Designing a minibinder against a HEPN domain-containing protein

The binder covers a mostly helical surface of its target, a HEPN domain-containing protein. Aromatic and aliphatic side chains lie among charged ones there, and neighbouring loops add arginines and a nonpolar stretch of isoleucine and proline. All structures and outcomes here are computed predictions, and none comes from an experiment.

Target sequence: MRFSRVEAEYWFKQGVEDFRLAEKLLSDGRYNYSAFLTHQAAEKTLTTLIIEVLREIPPRIHNLLELGESLRKTGIDMAEVEDDLKYLNPHYLTSRYPDAANGIPTEVYSRRMAELCLQSAARVLAWAENLLEKK

Starting binder sequence: MEDNEKFDDYADETLKDLMEFIKENYDNKELEEIVEKYVEKAKKAKTDMEKYEIVQDYQWDAMELMLKLDFS

Predicted complex (target, then binder):
Amino acid sequence: MRFSRVEAEYWFKQGVEDFRLAEKLLSDGRYNYSAFLTHQAAEKTLTTLIIEVLREIPPRIHNLLELGESLRKTGIDMAEVEDDLKYLNPHYLTSRYPDAANGIPTEVYSRRMAELCLQSAARVLAWAENLLEKK
Amino acid sequence: MEDNEKFDDYADETLKDLMEFIKENYDNKELEEIVEKYVEKAKKAKTDMEKYEIVQDYQWDAMELMLKLDFS
Repeated sequence: MRFSRVEAEYWFKQGVEDFRLAEKLLSDGRYNYSAFLTHQAAEKTLTTLIIEVLREIPPRIHNLLELGESLRKTGIDMAEVEDDLKYLNPHYLTSRYPDAANGIPTEVYSRRMAELCLQSAARVLAWAENLLEKK
Repeated sequence: MEDNEKFDDYADETLKDLMEFIKENYDNKELEEIVEKYVEKAKKAKTDMEKYEIVQDYQWDAMELMLKLDFS
């Protein structure tokens, strides 16, 4: 994969590393933290597209739906990942904060929840890789 | 309250990678000052999740400056 901007390449690689840690944390039984990192992988992926494809300075926000809308407004087809972004979006807060989780995050999250988060993040990464190759 | 060994190593490696990336691609005093700010903040982190969040703030501060330099 080739990037025109070194900052976009750096950020994309960080998203991949967050995803890899999410995989490891899932295998270790750390489901809430695995879910958190799947959100972060998707966030950095969308941020990468804003830098590389839109050639803009990305907003410092964590809402995946807002980041996705910024891409959609420029004509990028988001349909393949729209449901994945909706699924991942709550986990920025819910995975870490009892008030958002309505409970203790380490107790609220299950293996099945983290596995679904991981599948969603993997689809977002794959979708973005294809888009970056076609640029 | 949590087992943080994976996050602690990850945050440290992330910082190292970013510092090397900055040195390879930029010669800028303000970026160097961002590194100093992070080191002091990271010393105060009480959990690995807090340390990860501090590293992310550092990444964002540095990224915004790098993009402004490159988009100028």

The 72-residue binder meets the target mainly through helices 1 and 3. Each design makes changes to the running best, initially the starting binder, and is compared with it.

Design 1. What does Phe21→His do in helix 1?

Prediction: Predicted affinity is lower. Histidine still lies against target Val6 and Tyr10, as phenylalanine does, so the likely cost is a more polar ring on a nonpolar patch. The binder keeps Phe21.

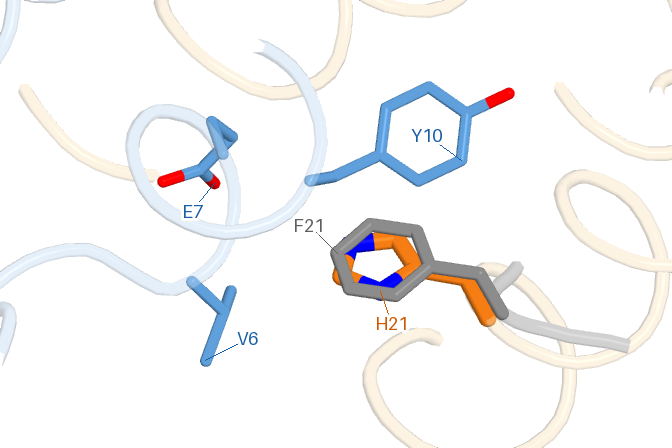
Phe21→His beside target Val6, Glu7 and Tyr10, with the old side chain gray, the new one orange and target residues blue. Throughout, dashed lines are the polar contacts of just the one model drawn; the text follows the consensus of the predictions, so the two can differ.

Design 2. How does Met63→Glu fare in helix 3?

Prediction: It underperforms by a wide margin in silico. Methionine rests against target Glu7, Tyr10 and Trp11, whereas glutamate retains only Trp11. A carboxylate is probably costly to bury among aromatic rings and beside another acid. The binder keeps Met63.

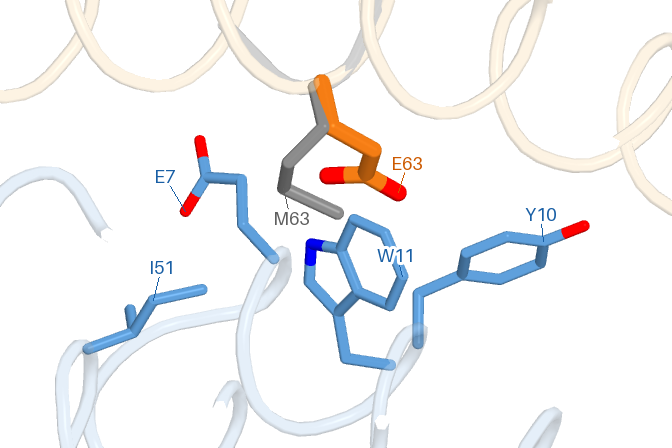
Met63→Glu with target Glu7, Tyr10, Trp11 and Ile51.

Design 3. What follows from Thr14→Asp + Phe21→Met + Leu67→Ala?

Prediction: Predicted affinity is much lower, and the set is dropped. In helix 1, the aspartate meets target Gln14 and the methionine preserves contact with target Val6 and Tyr10. In helix 3, alanine gives up most of leucine's contact with target Glu7, Ile51, Ile57 and Pro58. Uncovering that patch is a plausible cause, although no change is isolated.

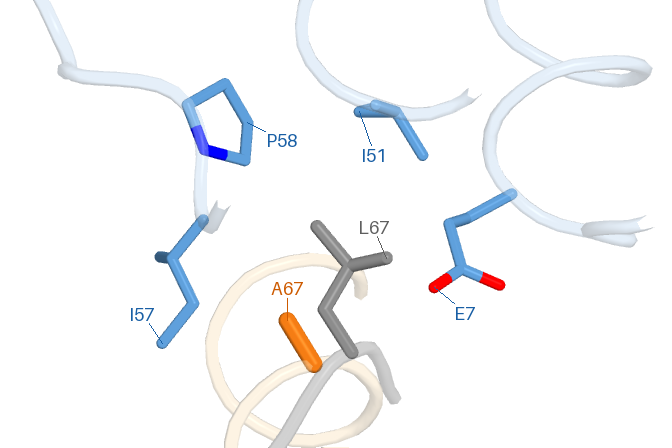
Leu67→Ala with target Glu7, Ile51, Ile57 and Pro58.

Design 4. What is the effect of Trp60→Glu in helix 3?

Prediction: Predicted affinity is about the same. Tryptophan spreads across target Trp11, Thr47, Pro58, Pro59 and Arg60. Glutamate forms a salt bridge with that arginine, though it also approaches the like charge of target Glu43. The ion pair may offset the lost packing. The binder keeps Trp60.

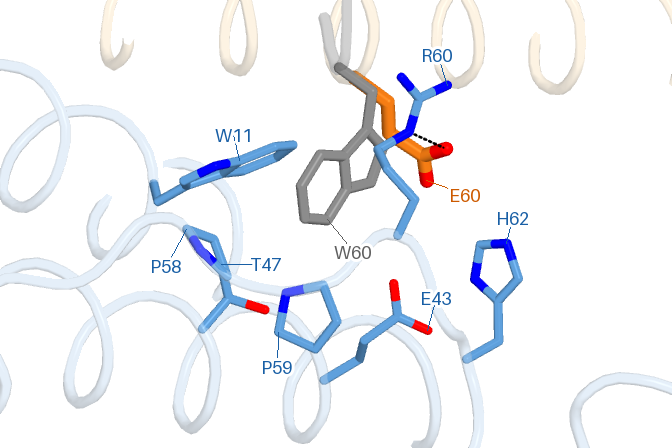
Trp60→Glu amid target Trp11, Glu43, Thr47, Pro58, Pro59 and Arg60.

Design 5. How does Lys6→Arg + Phe21→Asp + Asp70→Tyr compare?

Prediction: This design greatly underperforms in silico and is set aside. The arginine, early in helix 1, reaches target Leu21 and Lys24 but still puts two positive charges close together. The tyrosine, late in helix 3, leans on target Arg5 instead of Glu7. Binder Asp21 loses hold of target Val6 and Tyr10, which fits a need for a nonpolar residue there without proving it.

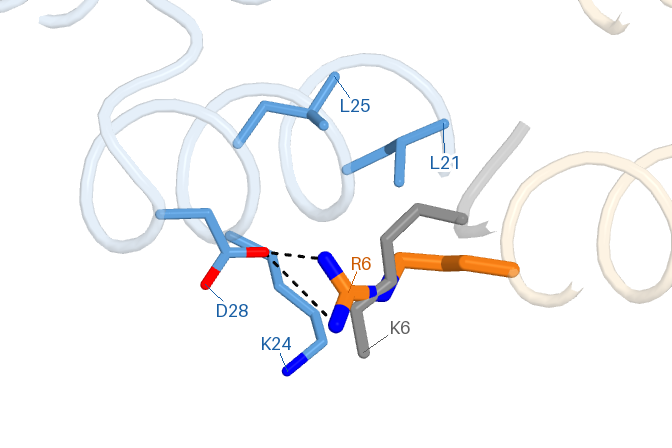
Lys6→Arg near target Leu21, Lys24, Leu25 and Asp28.

Design 6. What happens with Glu64→Gln in helix 3?

Prediction: It roughly matches the running best in silico. Glutamate only grazes target Arg60, while glutamine hydrogen-bonds to the backbone of target Pro58. Such a bond may do little more than replace one to water. The change is not kept.

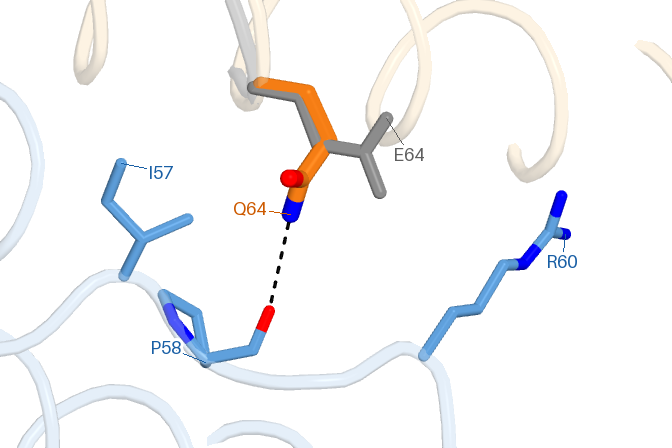
Glu64→Gln with target Ile57, Pro58 and Arg60.

Design 7. What does Phe7→Leu do in helix 1?

Prediction: Predicted affinity is higher, and Leu7 enters the running best. Phenylalanine contacts target Leu21, Leu25, Tyr33 and Leu37, yet leucine merely brushes Leu21 and Tyr33, so direct contact does not explain the gain. Binder Lys6 acquires a salt bridge to target Asp28, suggesting that the smaller side chain lets this end of the helix settle differently.

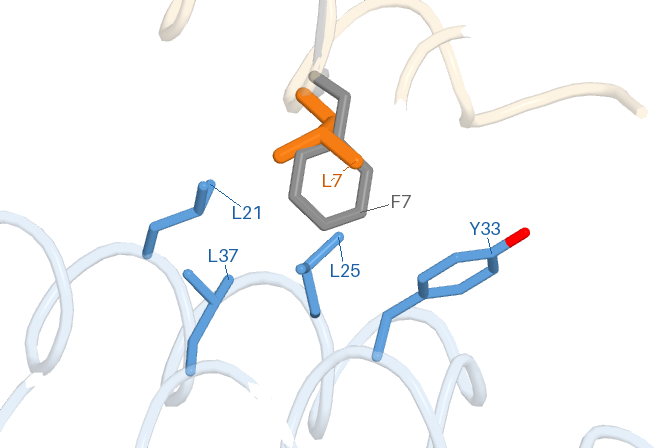
Phe7→Leu with target Leu21, Leu25, Tyr33 and Leu37.

Design 8. How does Lys6→Gly + Thr14→Ala + Met66→Ala fare?

Prediction: It underperforms in silico and is discarded. Glycine gives up the contact with target Lys24 and the salt bridge to target Asp28. Like the residues they replace, binder Ala14 only skims target Tyr10 and Gln14, and binder Ala66 only skims target Glu7. The bridge is the most visible loss, but that need not make it the cause.

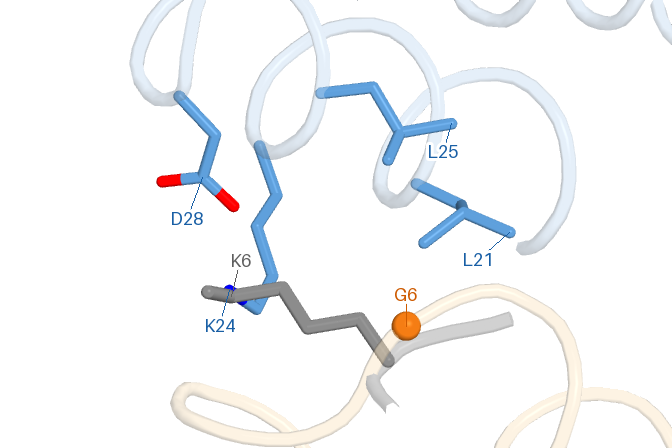
Lys6→Gly near target Leu21, Lys24, Leu25 and Asp28.

Design 9. What comes of Asp17→Ser in helix 1?

Prediction: Predicted affinity is essentially unchanged. Aspartate has no lasting partner on the target, and serine makes only glancing contact with target Tyr10 and Gln14, apparently too little to matter. The running best stands.

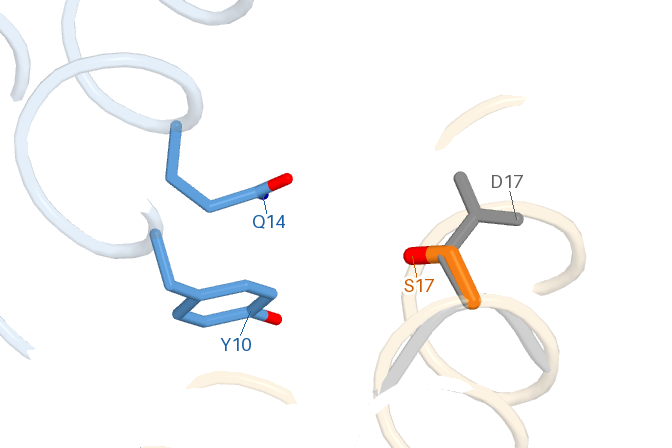
Asp17→Ser with target Tyr10 and Gln14.

Design 10. What is the effect of Asp70→Ser in helix 3?

Prediction: It outperforms the running best in silico. Aspartate sits near the negative charge of target Glu7, whereas neutral serine hydrogen-bonds to target Arg5. Relief of repulsion and the new bond may both contribute. The binder now carries Leu7 and Ser70 forward.

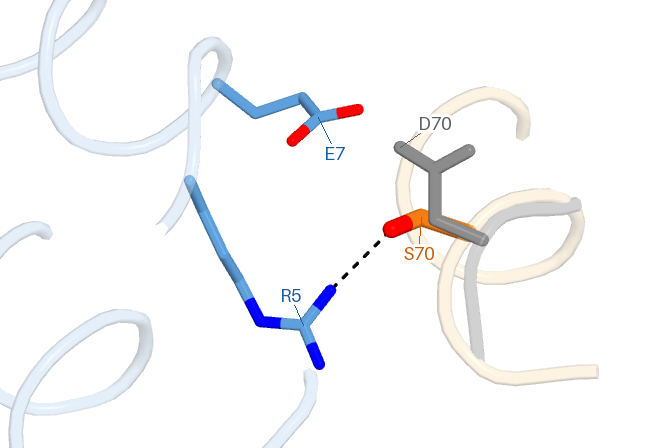
Asp70→Ser with target Arg5 and Glu7.

Design 11. How does Gln59→Glu + Trp60→Gln + Phe71→Met, all in helix 3, compare?

Prediction: Predicted affinity is lower, so none is kept. The glutamate adds a salt bridge to target Lys44. However, the new glutamine lacks tryptophan's reach to target Thr47, Pro58 and Pro59, and the methionine loses target Ile57. Binder Tyr52 also loses its hydrogen bond to target Lys44. Together these losses may outweigh the ion pair.

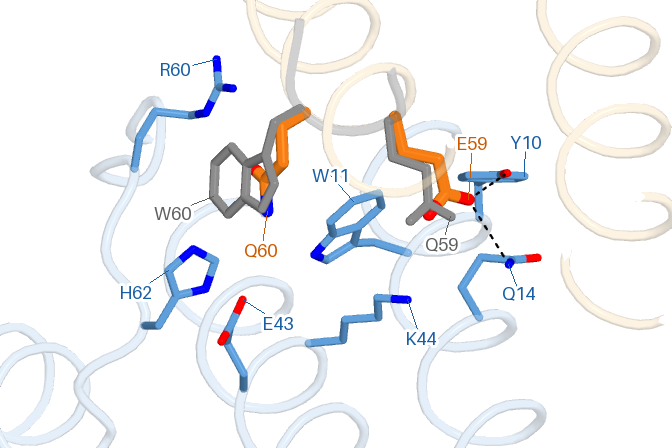
Trp60→Gln and Gln59→Glu amid target Tyr10, Trp11, Lys44 and Arg60.

Design 12. What follows from Lys6→Glu + Glu53→Asp + Gln59→Met?

Prediction: The design is about level in silico and is not adopted. Reversing the charge at binder position 6 moves its salt bridge from target Asp28 to Lys24, with Asp28 now a nearby like charge. In helix 3, the shorter acid still pairs with target Arg96. The methionine trades a hydrogen bond to target Tyr10 for contact with target Gln14, while staying against Trp11. These exchanges appear to balance.

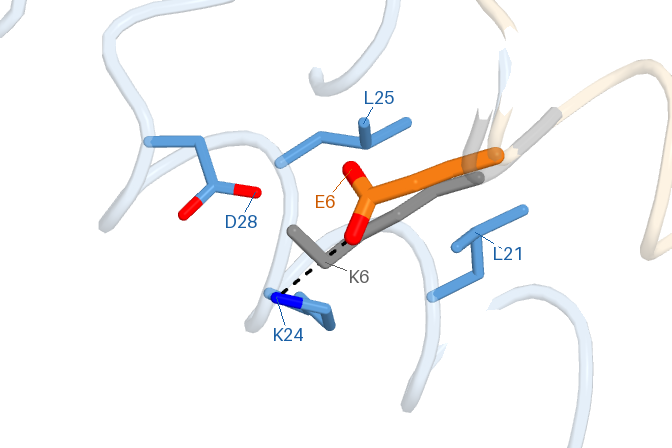
Lys6→Glu near target Leu21, Lys24, Leu25 and Asp28.

Design 13. What does Asp17→Ser do now that the binder carries Ser70?

Prediction: Again, predicted affinity hardly moves. Serine brushes target Tyr10 and Gln14 where aspartate has no stable contact, just as before. The running best retains Asp17.

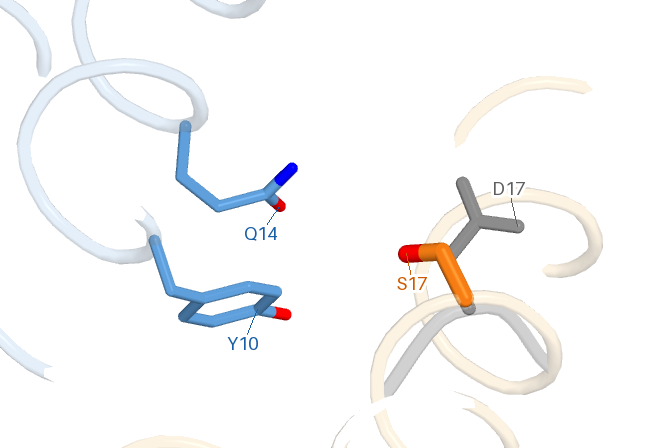
Asp17→Ser beside target Tyr10 and Gln14.

Design 14. How does Leu7→Ile + Asn25→Ala + Glu64→Leu fare?

Prediction: Predicted affinity is far lower, and the set is dropped. Isoleucine loses leucine's contact with target Tyr33, perhaps because branching near the backbone fits poorly here. Alanine, at the end of helix 1, gives up a faint contact with target Val6, and binder Leu64 scarcely reaches target Ile57. The salt bridge from binder Asp61 to target Arg60 also disappears. No single change can be blamed.

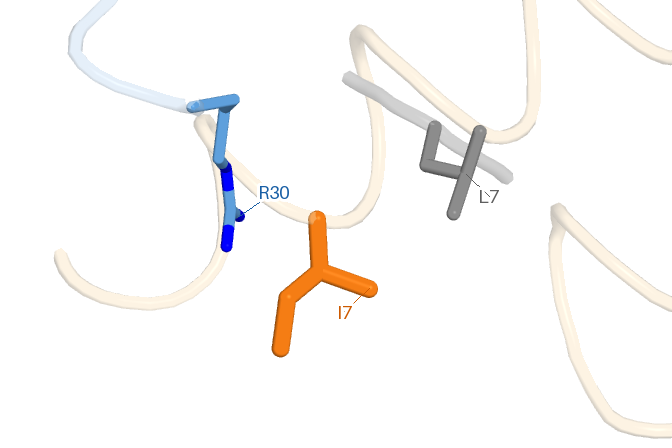
Leu7→Ile with target Arg30, the old binder overlaid on the new pose.

Design 15. What happens with Leu7→Phe + Asp61→Ser + Leu67→Phe?

Prediction: It underperforms heavily in silico and is not kept. Binder Phe7 regains target Leu21 and Leu37 but undoes a favorable change. The serine, in helix 3, forfeits the salt bridge to target Arg60. Binder Phe67 meets the same target residues as leucine, adding bulk without new partners, and binder Ser70 switches its hydrogen bond from target Arg5 to Glu7. Several penalties may be accumulating.

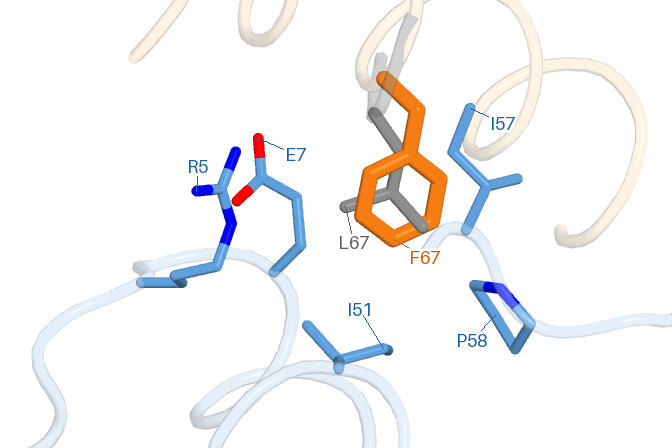
Leu67→Phe with target Arg5, Glu7, Ile51, Ile57 and Pro58.

Design 16. What does Lys6→Gly do alone?

Prediction: Predicted affinity is about the same, although the contact with target Lys24 and the bridge to target Asp28 are gone. That bridge thus seems dispensable, making it a doubtful explanation for design 7. The decline in design 8 more likely involves the alanines or the combination, though that binder lacks Ser70. The running best keeps Lys6.

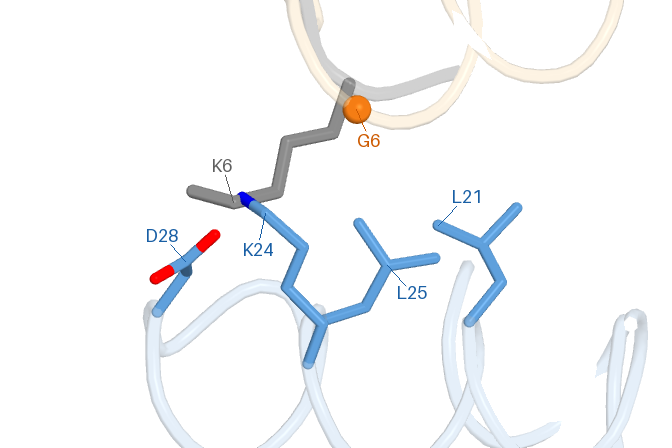
Lys6→Gly with target Leu21, Lys24, Leu25 and Asp28.

Design 17. What comes of Asn4→Thr in the binder's opening loop?

Prediction: It performs on a par with the running best in silico. Asparagine skims target Leu25, Arg30 and Tyr33, while threonine settles against that tyrosine. This small contact at the rim seems to add little, and the change is not carried forward.

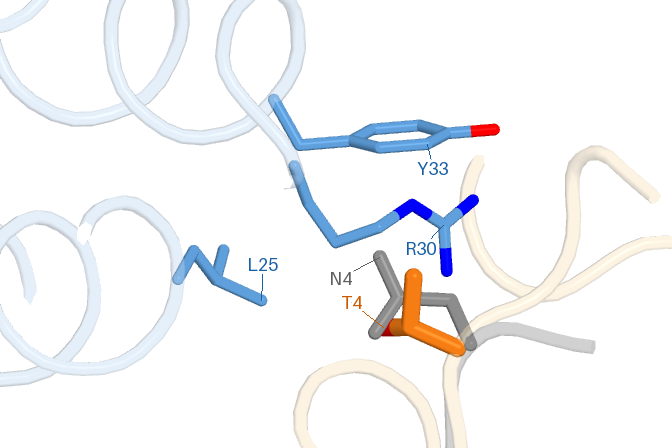
Asn4→Thr with target Leu25, Arg30 and Tyr33.

Design 18. How does Tyr10→His + Asp17→Ser + Gln59→Met compare?

Prediction: Predicted affinity is higher, and all three join the running best. In helix 1, the smaller histidine preserves tyrosine's contacts with target Glu17 and Leu21 and its hydrogen bond to the side chain of target Asp18. Binder Ser17 and the backbone of binder Leu18 now hydrogen-bond to target Tyr10, and binder Thr14 to target Gln14. The methionine gives up glutamine's bond to target Tyr10 and lies against target Trp11, Gln14 and Lys44.

The serine is neutral alone, and the methionine appears earlier in a neutral set. The smaller ring may let helix 1 sit closer, but histidine is not tested alone, so credit belongs to the combination.

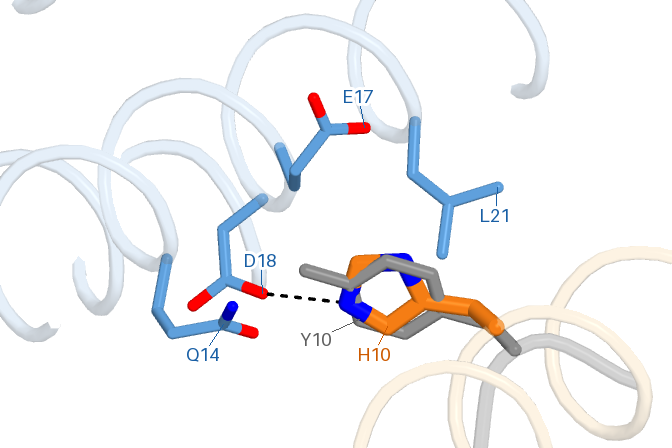
Binder Tyr10→His with target Gln14, Glu17, Asp18 and Leu21.

Design 19. What follows from His10→Gln + Met66→His + Ser70→Lys?

Prediction: The design underperforms by a large margin in silico and is discarded. Binder His66 gains a hydrogen bond to target Glu7, and binder Lys70 forms a salt bridge with the same acid in place of serine's bond to target Arg5. But the pose shifts, the glutamine holds none of histidine's contacts, and binder Lys6, Thr14 and Ser17 lose their polar links to the target. Gains on helix 3 apparently cannot repay the loosening of helix 1.

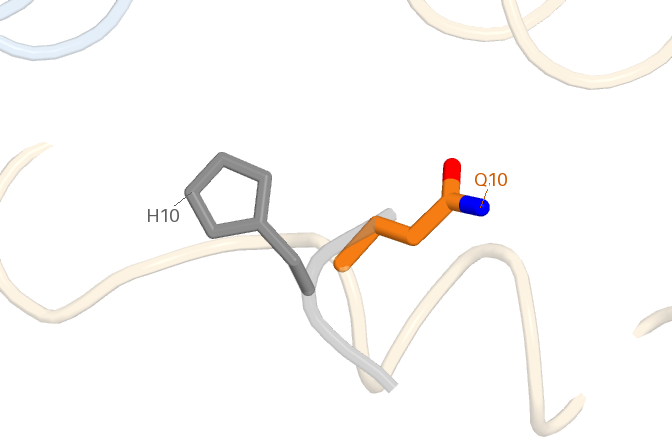
His10→Gln with the old binder overlaid on the new pose and no target residue near enough to draw.

The overall best is design 18, which carries Phe7→Leu + Tyr10→His + Asp17→Ser + Gln59→Met + Asp70→Ser. Its predicted affinity is far higher than that of the starting binder, and its interface is modelled with confidence.

Final binder sequence: MEDNEKLDDHADETLKSLMEFIKENYDNKELEEIVEKYVEKAKKAKTDMEKYEIVQDYMWDAMELMLKLSFS

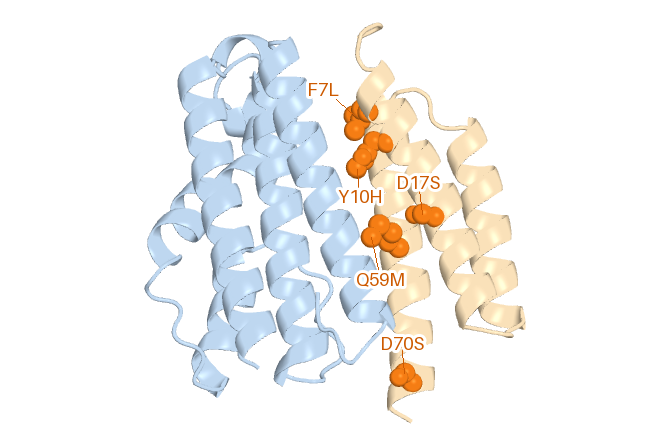
The final complex, with the target pale blue, the binder pale orange and side chains that differ from the start as orange spheres.

The predictions favor nonpolar cover for target Val6, Tyr10, Trp11, Ile51 and Ile57, supplied by binder Leu18, Phe21, Met63, Leu67 and Phe71. Single changes support Phe21 and Met63 most directly. Binder Met49 and Tyr52 cover the area around target Phe36, though neither is varied, while binder Glu53 and Asp61 pair with target Arg96 and Arg60. Binder position 60 accepts either a broad tryptophan or a salt-bridging glutamate.

Elsewhere on the binder, the predictions favor leucine over phenylalanine at position 7, a small neutral serine at 70, and His10, Ser17 and Met59 together. Positions 4, 6 and 64 tolerate the single changes tried, so an extra contact there need not raise predicted affinity. The clearest things to avoid are a polar residue at 21 and acids at 63 or 70, near target Glu7. On the weaker evidence of combined changes, the predictions also discourage isoleucine at 7, glutamine at 10, removing the acid at 61, and shrinking or enlarging Leu67.